Mutational analysis of an antibody Fv designed against 5-carboxymethyl-2-hydroxymuconate isomerase

The target was 5-carboxymethyl-2-hydroxymuconate isomerase from Alphaproteobacteria.

Target sequence: MPNVKLYIDDSRYAEARPRISALLPGLRDMLCARLEVDRAACQLAVLPVLALPDQPGINAELHVLPRASRSRDRLEAVAAELRTLLAQDSGLTVAVRIVTLDAATYVALK

Starting Fv, with heavy (HC) and light (LC) chains each numbered sequentially: VH: QVQLVQSGAEVKKPGASVKVSCKAFGYNFTLYYIHWVRQAPGQGLEWVGWIKPSSGSTNYAQKFQGRVTMTRDTSISTAYMELSRLRSDDTAVYYCARDLEEEDALAIWGQGTMVTVSS VL: DIQMTQSPSSVSASVGDRVTIACRASESINSVLNWYQQRPGKAPQLLIYAASRLASGVPSRFSGSGSGTDFTLTINSLQPEDFATYYCQQYKSLPLTFGGGTKLEIK

This is the structural model for those sequences.
């Protein structure tokens, strides 16, 4: 699964919200295709946050479980594509962080 | 009940091709990868590759790249593995196996299909 | 490719014994390791995934431990049905690779 949180600078949120909301289905489809999961396994949320003005307008955080197909190179490519889509849509600077969870200790009740 | 049922044993000559089928029962075929694993007589297990049935996306071990093709037909919940340009060292039992949704752990195995390549 | 080395290649034991089987990866695989049991003439069956998690329906006498490069499968109080060949398999990277197997025989 990917569990995805998009932290957006709250000073830019009201202006950006309609475009980001419209982009979310396409982001989910891209992530599902690249990570090879069904839509139900891909959770996205947008969270307005207080941020410093010299930081990226969007900080995207992805938590994923390890799979052999999810090499560092593959995850770097997913991060790059996500960054491009978010930046093109919003006009904001975007950072992306992907964290692989520990399969032995991870627990989820869905 | 969840199970995978494979096609019957095959005897082939060197240079021929073989296509093994794997029909899934008792679960949503599109939610899980189907892996192919072979075992030569008296030998260990060797991963051949996988297919994601929803997309048809595949990945093959390098030693089989160019000789193996994995396909599926989602309307009949069936996966296929075709191996071409057979040689005697391809003689093995070929298994299909379903993984766990979020792990590359092979939880459900077919009964195996013996492929014998002899002149 | 990540090579998986199992030891011993075979072990003789009696019903009721405790047996450990080792698996070593050629590079760190964190905890992404599976164990399978294969009885003669049968398909393999998943025992353990993610190094230590029991698969559905597997008796509690089976346990797995380890992380990084060194892993063990432990069988407490062997039963007659436990005489089989055991394989480890990594899923850190493609291609997926198996250990060479450990054959557990009745003494």
């Amino acid at each position: 699964m990917p569990n995805v949180k998009l932290y957006i600078d709250d000073s830019r949120y009201a202006e950006a919200r309609p475009r980001i909301s419209a982009l979310l289905p396409g982001l989910r489809d891209m992530l599902c295709a690249r990570l090879e999961v069904d839509r139900a396994a891909c959770q996205l949320a947008v969270l307005p946050v207080l941020a410093l003005p010299d930081q990226p307008g969007i900080n995207a955080e992805l938590h994923v479980l390890p799979r052999a197909s999810r090499s560092r190179d593959r995850l770097e490519a997913v991060a790059a594509e996500l960054r491009t889509l978010l930046a093109q849509d919003s006009g904001l600077t975007v950072a992306v962080r992907i964290v692989t969870l520990d399969a032995a200790t991870y627990v989820a009740l869905k | 009940q969840v199970q995978l049922v494979q096609s019957g044993a095959e005897v082939k000559k060197p240079g021929a091709s073989v296509k093994v089928s794997c029909k899934a029962f008792g679960y949503n075929f599109t939610l899980y990868y189907i892996h192919w694993v072979r075992q030569a007589p008296g030998q260990g297990l060797e991963w051949v590759g996988w297919i994601k049935p929803s997309s048809g996306s595949t990945n093959y071990a390098q030693k089989f790249q160019g000789r193996v093709t994995m396909t599926r037909d989602t309307s009949i919940s069936t996966a296929y593995m075709e191996l071409s340009r057979l040689r005697s060292d391809d003689t093995a039992v070929y298994y299909c196996a379903r993984d766990l949704e979020e792990e590359d752990a092979l939880a459900i195995w077919g009964q195996g299909t013996m492929v014998t390549v002899s002149s | 490719d990540i090579q998986m080395t199992q030891s011993p290649s075979s072990v003789s034991a009696s019903v009721g014994d405790r047996v450990t089987i080792a698996c070593r990866a050629s590079e760190s695989i964190n905890s992404v390791l599976n164990w399978y049991q294969q009885r003669p003439g049968k398909a393999p069956q998943l025992l353990i995934y993610a190094a230590s998690r029991l698969a559905s329906g597997v008796p509690s006498r089976f346990s797995g431990s380890g992380s990084g490069t060194d892993f063990t499968l432990t069988i407490n109080s062997l039963q007659p049905e436990d005489f089989a060949t055991y394989y480890c398999q990594q899923y850190k990277s493609l291609p997926l690779t198996f250990g060479g197997g450990t054959k557990l025989e009745i003494k």

Every structure and binding outcome reported here was predicted by computation, and none was determined by experiment.

Mutant 1. HC Y33H/E103F was made in the starting design, which served as the first reference. HC Y33 had hydrogen-bonded to target E36 and rested against target R67, while HC E103 had only grazed target R67 and A103. The modelled interface improved, and the mutant became the reference. HC H33 kept only faint contact with E36 and R67, but HC F103 settled against target A103, and HC K52 now lay against target E36 and V37. A phenyl ring probably suited the nonpolar alanine better than a carboxylate did, although neither mutation was tested alone.

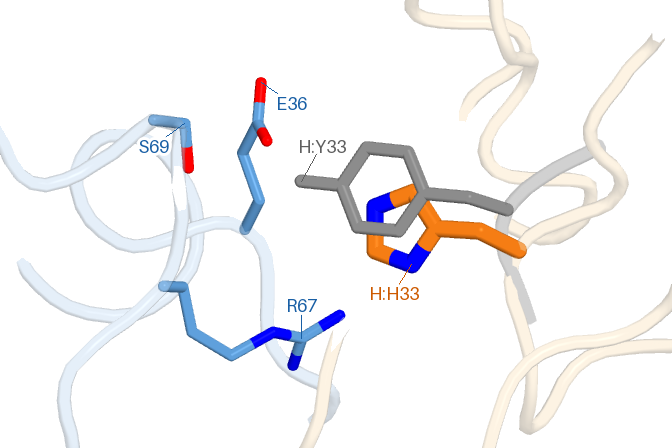
HC Y33H near target E36, R67 and S69, with the old side chain in gray, the new one in orange and target residues in blue. Each close-up shows one of several predicted models, with close polar atoms joined by dashes; some don't hold up in repeat predictions, and the text doesn't count them.

Mutant 2. HC D104T was combined with LC S93G. HC D104 had lain against target R67, formed a salt bridge with it and hydrogen-bonded to the backbone of target A68, which LC S93 only brushed. The mutant was a far poorer predicted binder and was discarded. It could not be placed reliably on the target. The likelier cause was threonine, which lacks the charge to pair with R67, though glycine may also have loosened CDR-L3.

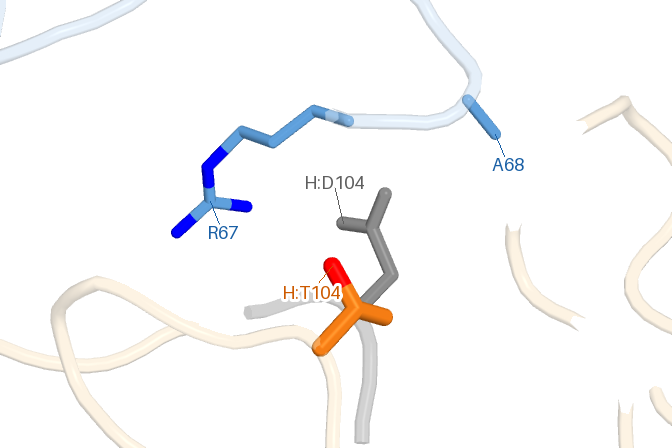
HC D104T beside target R67 and A68.

Mutant 3. HC E102F was paired with LC S93F. HC E102 had contacted target M1 and L65, hydrogen-bonded to the M1 backbone and formed a salt bridge with target K110; LC S93 had marginal contact with target A68. The pair was computed to be strongly unfavorable and was dropped. No dependable binding mode emerged. Phenylalanine cannot reproduce the polar interactions of glutamate, which may explain the result, as may the added bulk near A68.

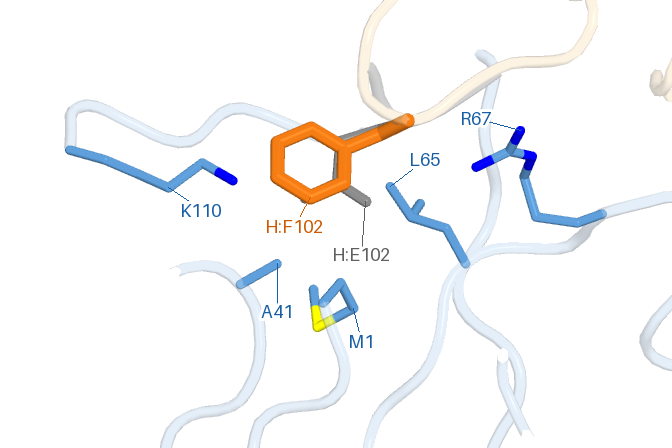
HC E102F, superimposed on the reference pose, with target M1, L65, R67 and K110.

Mutant 4. HC W50Y/K52S altered CDR-H2, where W50 had rested against target S69 and K52 against target E36 and V37. This mutant far outperformed the reference in silico and replaced it. HC Y50 lay against E36 and hydrogen-bonded to it, while HC S52 hardly reached that residue. HC H33 gained hydrogen bonds to the E36 backbone and to target R67, and HC T30 replaced HC S54 as a hydrogen-bond partner of target D38. The tyrosine hydroxyl offered a good donor for a carboxylate, and the two smaller side chains together may have let this acidic loop sit closer.

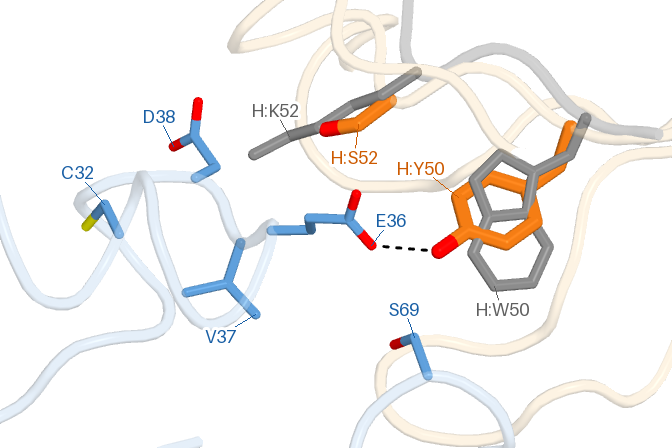
HC W50Y/K52S among target E36, V37, D38 and S69.

Mutant 5. HC L31K/D99N replaced a leucine that lay against target D38 and an aspartate that formed a salt bridge with target R67. The result was a better predicted binder, which was adopted as the reference. HC K31 kept the D38 contact, HC N99 only skimmed R67, and the hydrogen bonds from HC T30 to D38 and from HC H33 to R67 disappeared. These contacts did not explain the gain. Lysine may have complemented the negative charge of D38, although no salt bridge was seen there.

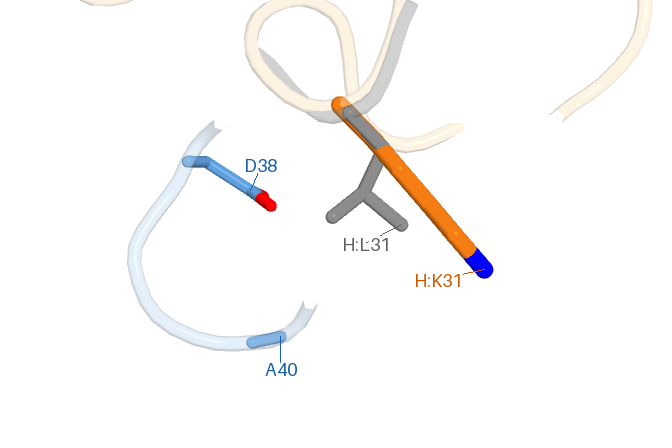
HC L31K with target D38 and A40.

Mutant 6. HC S57N/D104S changed a serine that hydrogen-bonded to target E36 and the aspartate that engaged target R67 and the A68 backbone. The modelled interface deteriorated sharply, so the reference was kept. HC N57 made only glancing contact with target A33 and E36, as did HC S104 with target P66 and R67, while LC A50 gained contact with target A104. Both mutated sites had lost their polar interactions, and either loss could have contributed.

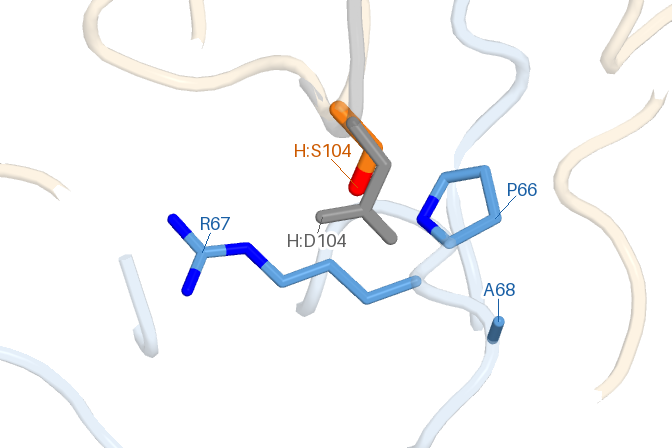
HC D104S alongside target P66, R67 and A68.

Mutant 7. HC D104E was introduced with LC R53G. HC D104 had held target R67 and A68, while LC R53 had lain against target A104 and hydrogen-bonded to the backbones of target A103 and Y106. The mutant underperformed in silico and was not retained. HC E104 preserved the hydrogen bond to A68 but lost the salt bridge, and LC G53 made no stable contact. HC E101 gained a backbone hydrogen bond to R67, and HC E102 exchanged its packing against target M1 for Y106. Charge alone appeared insufficient at HC position 104, where the longer glutamate may have misplaced the carboxylate, though removing the arginine could also have been responsible.

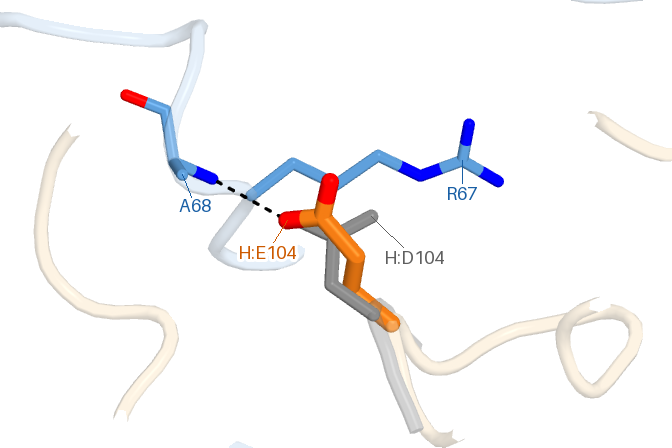
HC D104E next to target R67 and A68.

Mutant 8. HC N99M was combined with LC Y91E. HC N99 had lightly touched target R67, and LC Y91 had shared a backbone-to-backbone hydrogen bond with target A68. The combination was computed to be highly unfavorable and was set aside. HC M99 lay against R67 and LC E91 kept the backbone bond, while HC F103 gained contact with target L65 and HC E102 lost its packing against target M1. These shifts did not account for so large a decline. One possibility was that the tyrosine ring had supported neighboring loops in a way glutamate could not.

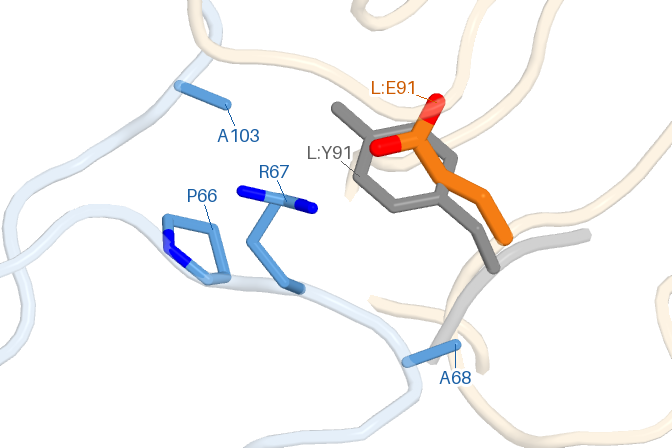
LC Y91E with target P66, R67, A68 and A103.

Mutant 9. HC Y50H/N99W replaced the tyrosine hydrogen-bonded to target E36 and the asparagine at the edge of target R67. A much poorer predicted binder resulted, and the reference stood. The position of the Fv on the target was uncertain. Histidine may have been too short to reach E36 as tyrosine had, and tryptophan may have crowded R67.

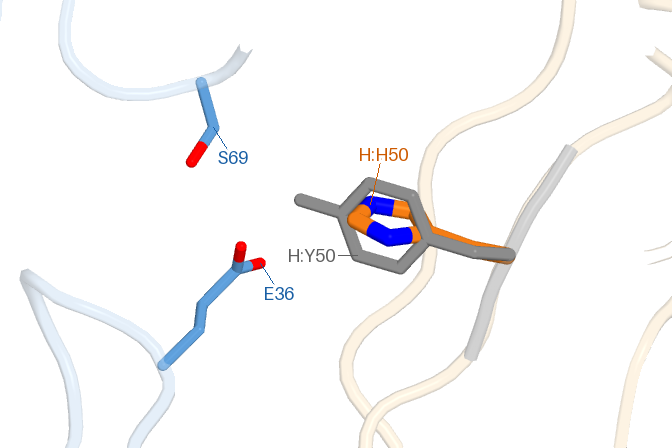
HC Y50H, overlaid on the reference pose, with target E36 and S69.

Mutant 10. HC D104L and LC R53I placed aliphatic side chains where aspartate had engaged target R67 and A68 and arginine had engaged target A103, A104 and Y106. The mutant underperformed by a wide margin in silico and was rejected. No reliable complex was obtained. Neither new side chain can form hydrogen bonds or salt bridges, so polar groups on two target loops were probably left without partners.

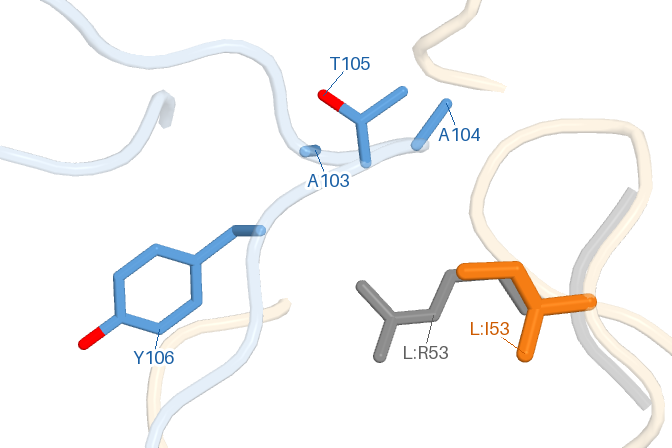
LC R53I, superimposed on the reference pose, with target A103, A104, T105 and Y106.

Mutant 11. HC S54N was paired with LC S31V. HC S54 had been in slight contact with target V37 and D38, and LC S31 with target A104. The modelled interface scarcely changed in quality, and the mutations were not carried forward. HC N54 made fuller contact with D38, as did LC V31 with A104. These positions seemed to tolerate somewhat larger side chains, but the extra contact brought no evident net benefit.

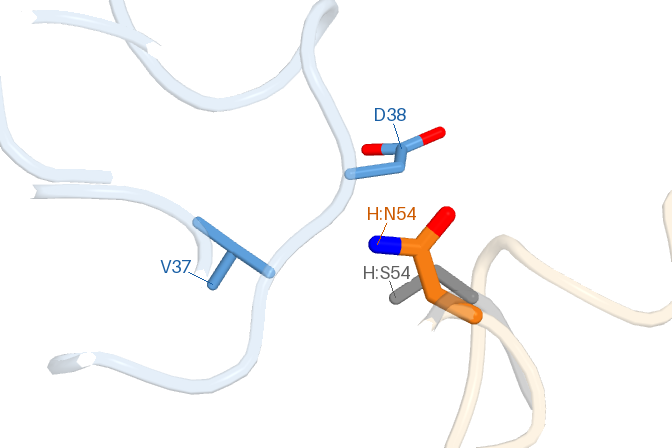
HC S54N near target V37 and D38.

Mutant 12. HC D104E was tested with LC A50Y. The aspartate had engaged target R67 and A68, and the alanine had sat against target A103. The modelled interface deteriorated severely, and neither mutation was kept. The mutant had no well-defined placement. Because HC D104E had accompanied a smaller decline in mutant 7, the tyrosine probably added a penalty of its own, perhaps by overfilling the space beside A103.

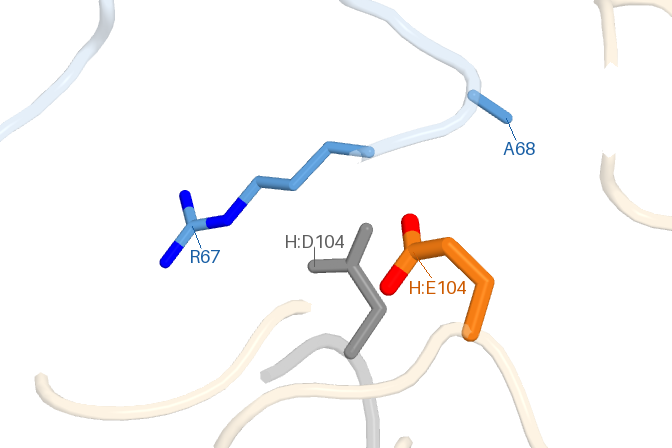
HC D104E with target R67 and A68.

Mutant 13. HC F103E, a return to the starting residue, was combined with LC P95R. HC F103 had rested against target A103, whereas LC P95 had no persistent target contact. This was a far poorer predicted binder and was discarded. Its contacts could not be assigned with confidence. Restoring a charge beside the target alanine may have been costly, but proline often shapes CDR-L3 at this position, so its loss could have acted indirectly.

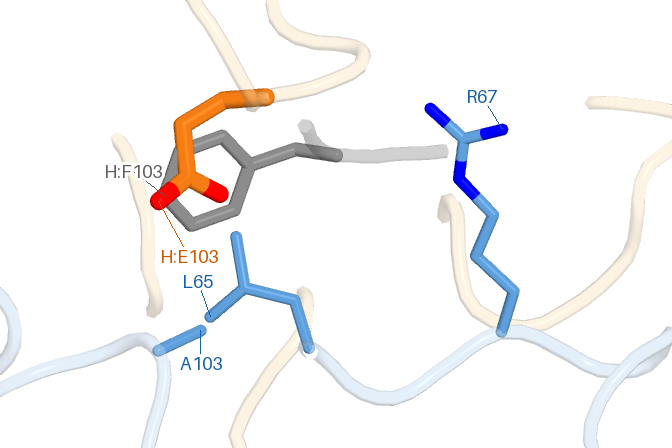
HC F103E among target L65, R67 and A103.

Mutant 14. HC E102L was made together with LC L94V. HC E102 had engaged target M1, L65 and K110, and LC L94 had spanned target A68 and S69. The pair was computed to be markedly unfavorable, leaving the reference in place. HC L102 retained only the L65 contact, and the shorter LC V94 reached only A68. As in mutant 3, a hydrophobic residue apparently could not replace the bonds to M1 and K110, although the lost S69 contact may also have mattered.

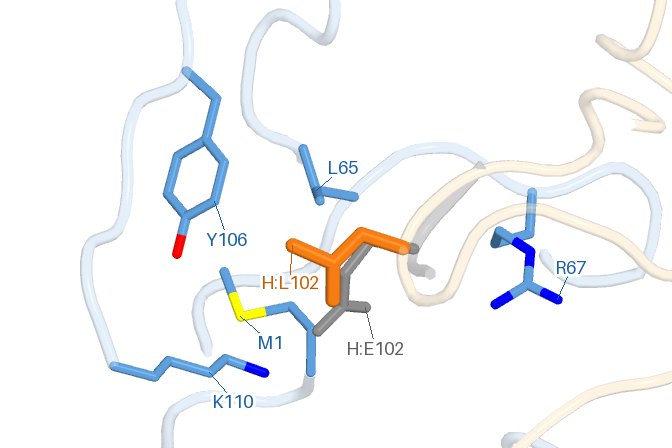
HC E102L with target M1, L65, Y106 and K110.

Mutant 15. HC D104G was paired with LC A50R, removing the side chain that held target R67 and A68 and enlarging the one against target A103. In silico the mutant greatly underperformed the reference, which was retained. No trustworthy binding geometry was found. Glycine could not pair with R67 and may have made CDR-H3 more flexible, while arginine, like tyrosine in mutant 12, was possibly too large for LC position 50.

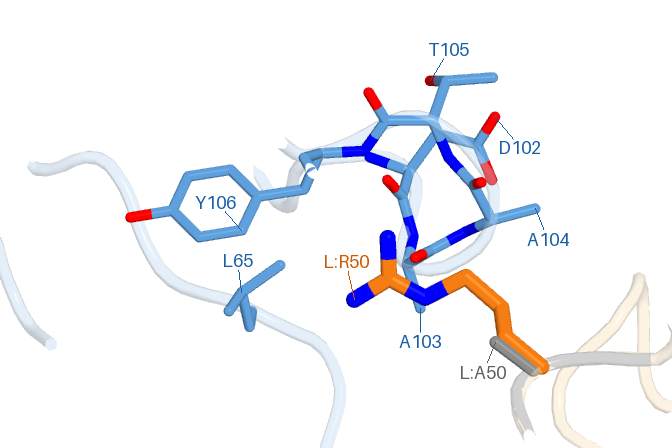
LC A50R, overlaid on the reference pose, with target L65 and D102 through Y106.

Mutant 16. HC F103D was combined with LC Y91F. HC F103 had contacted target A103, and the LC Y91 backbone had hydrogen-bonded to that of target A68. The modelled interface deteriorated greatly, and the mutant was dropped. LC F91 kept the backbone bond, whereas HC D103 left A103 and only grazed target P66 and R67. Together with mutants 1 and 13, this suggested that HC position 103 preferred a nonpolar ring to an acid, though a role for the LC Y91 hydroxyl was not excluded.

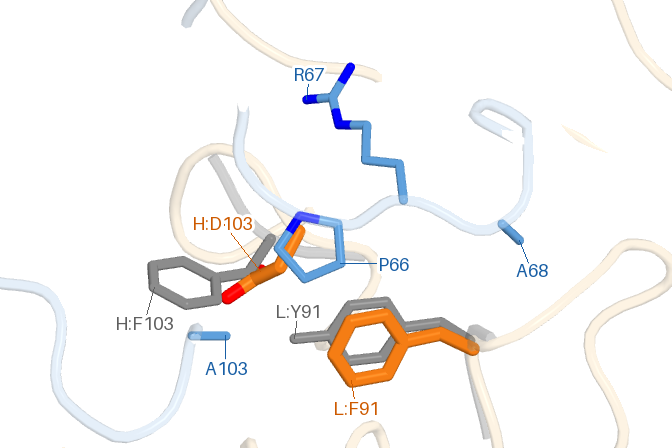
LC Y91F and HC F103D with target P66, R67, A68 and A103.

The best design overall was mutant 5, which carried HC L31K/Y33H/W50Y/K52S/D99N/E103F and an unchanged LC. It was a far better predicted binder than the starting Fv, and its interface was modelled with confidence.

Final sequence: VH: QVQLVQSGAEVKKPGASVKVSCKAFGYNFTKYHIHWVRQAPGQGLEWVGYISPSSGSTNYAQKFQGRVTMTRDTSISTAYMELSRLRSDDTAVYYCARNLEEFDALAIWGQGTMVTVSS VL: DIQMTQSPSSVSASVGDRVTIACRASESINSVLNWYQQRPGKAPQLLIYAASRLASGVPSRFSGSGSGTDFTLTINSLQPEDFATYYCQQYKSLPLTFGGGTKLEIK

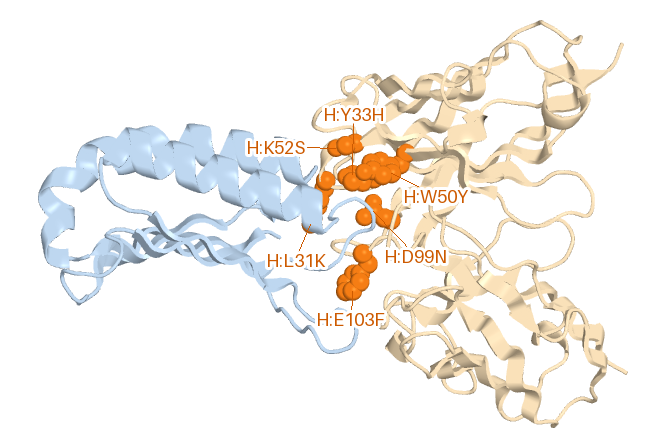
The final complex, with the target in pale blue, the binder in pale orange and side chains that differ from the start as orange spheres.

The predictions favored a binder that met the charged groups and exposed backbone of the target loops with well-placed polar partners. Because mutations came in pairs, preferences at single positions remain inferences. In CDR-H3, the favored residues were aspartate at HC 104 for target R67 and the A68 backbone, glutamate at HC 102 for target M1 and K110, and a nonpolar ring at HC 103 for target A103. HC E101 also paired with K110. Around target E36, the models favored the hydrogen-bonding side chains of HC H33, Y50 and S57, with a small residue at HC 52. Lysine at HC 31, beside target D38, was favored jointly with asparagine at HC 99.

On the LC, the predictions favored keeping the small A50 against target A103, R53 as a donor to the target A103 and Y106 backbones, Y91 at the target A68 backbone and the nonpolar L94 across target A68 and S69. LC V32 contacted target P66 but was never varied. Predicted binding declined in every mutant that replaced HC E102 or D104, even with a like charge in the case of D104. It also declined in those that put an acid at HC 103, removed LC R53 or Y91, or added bulk at LC 50 or HC 99, so the predictions favored avoiding these changes.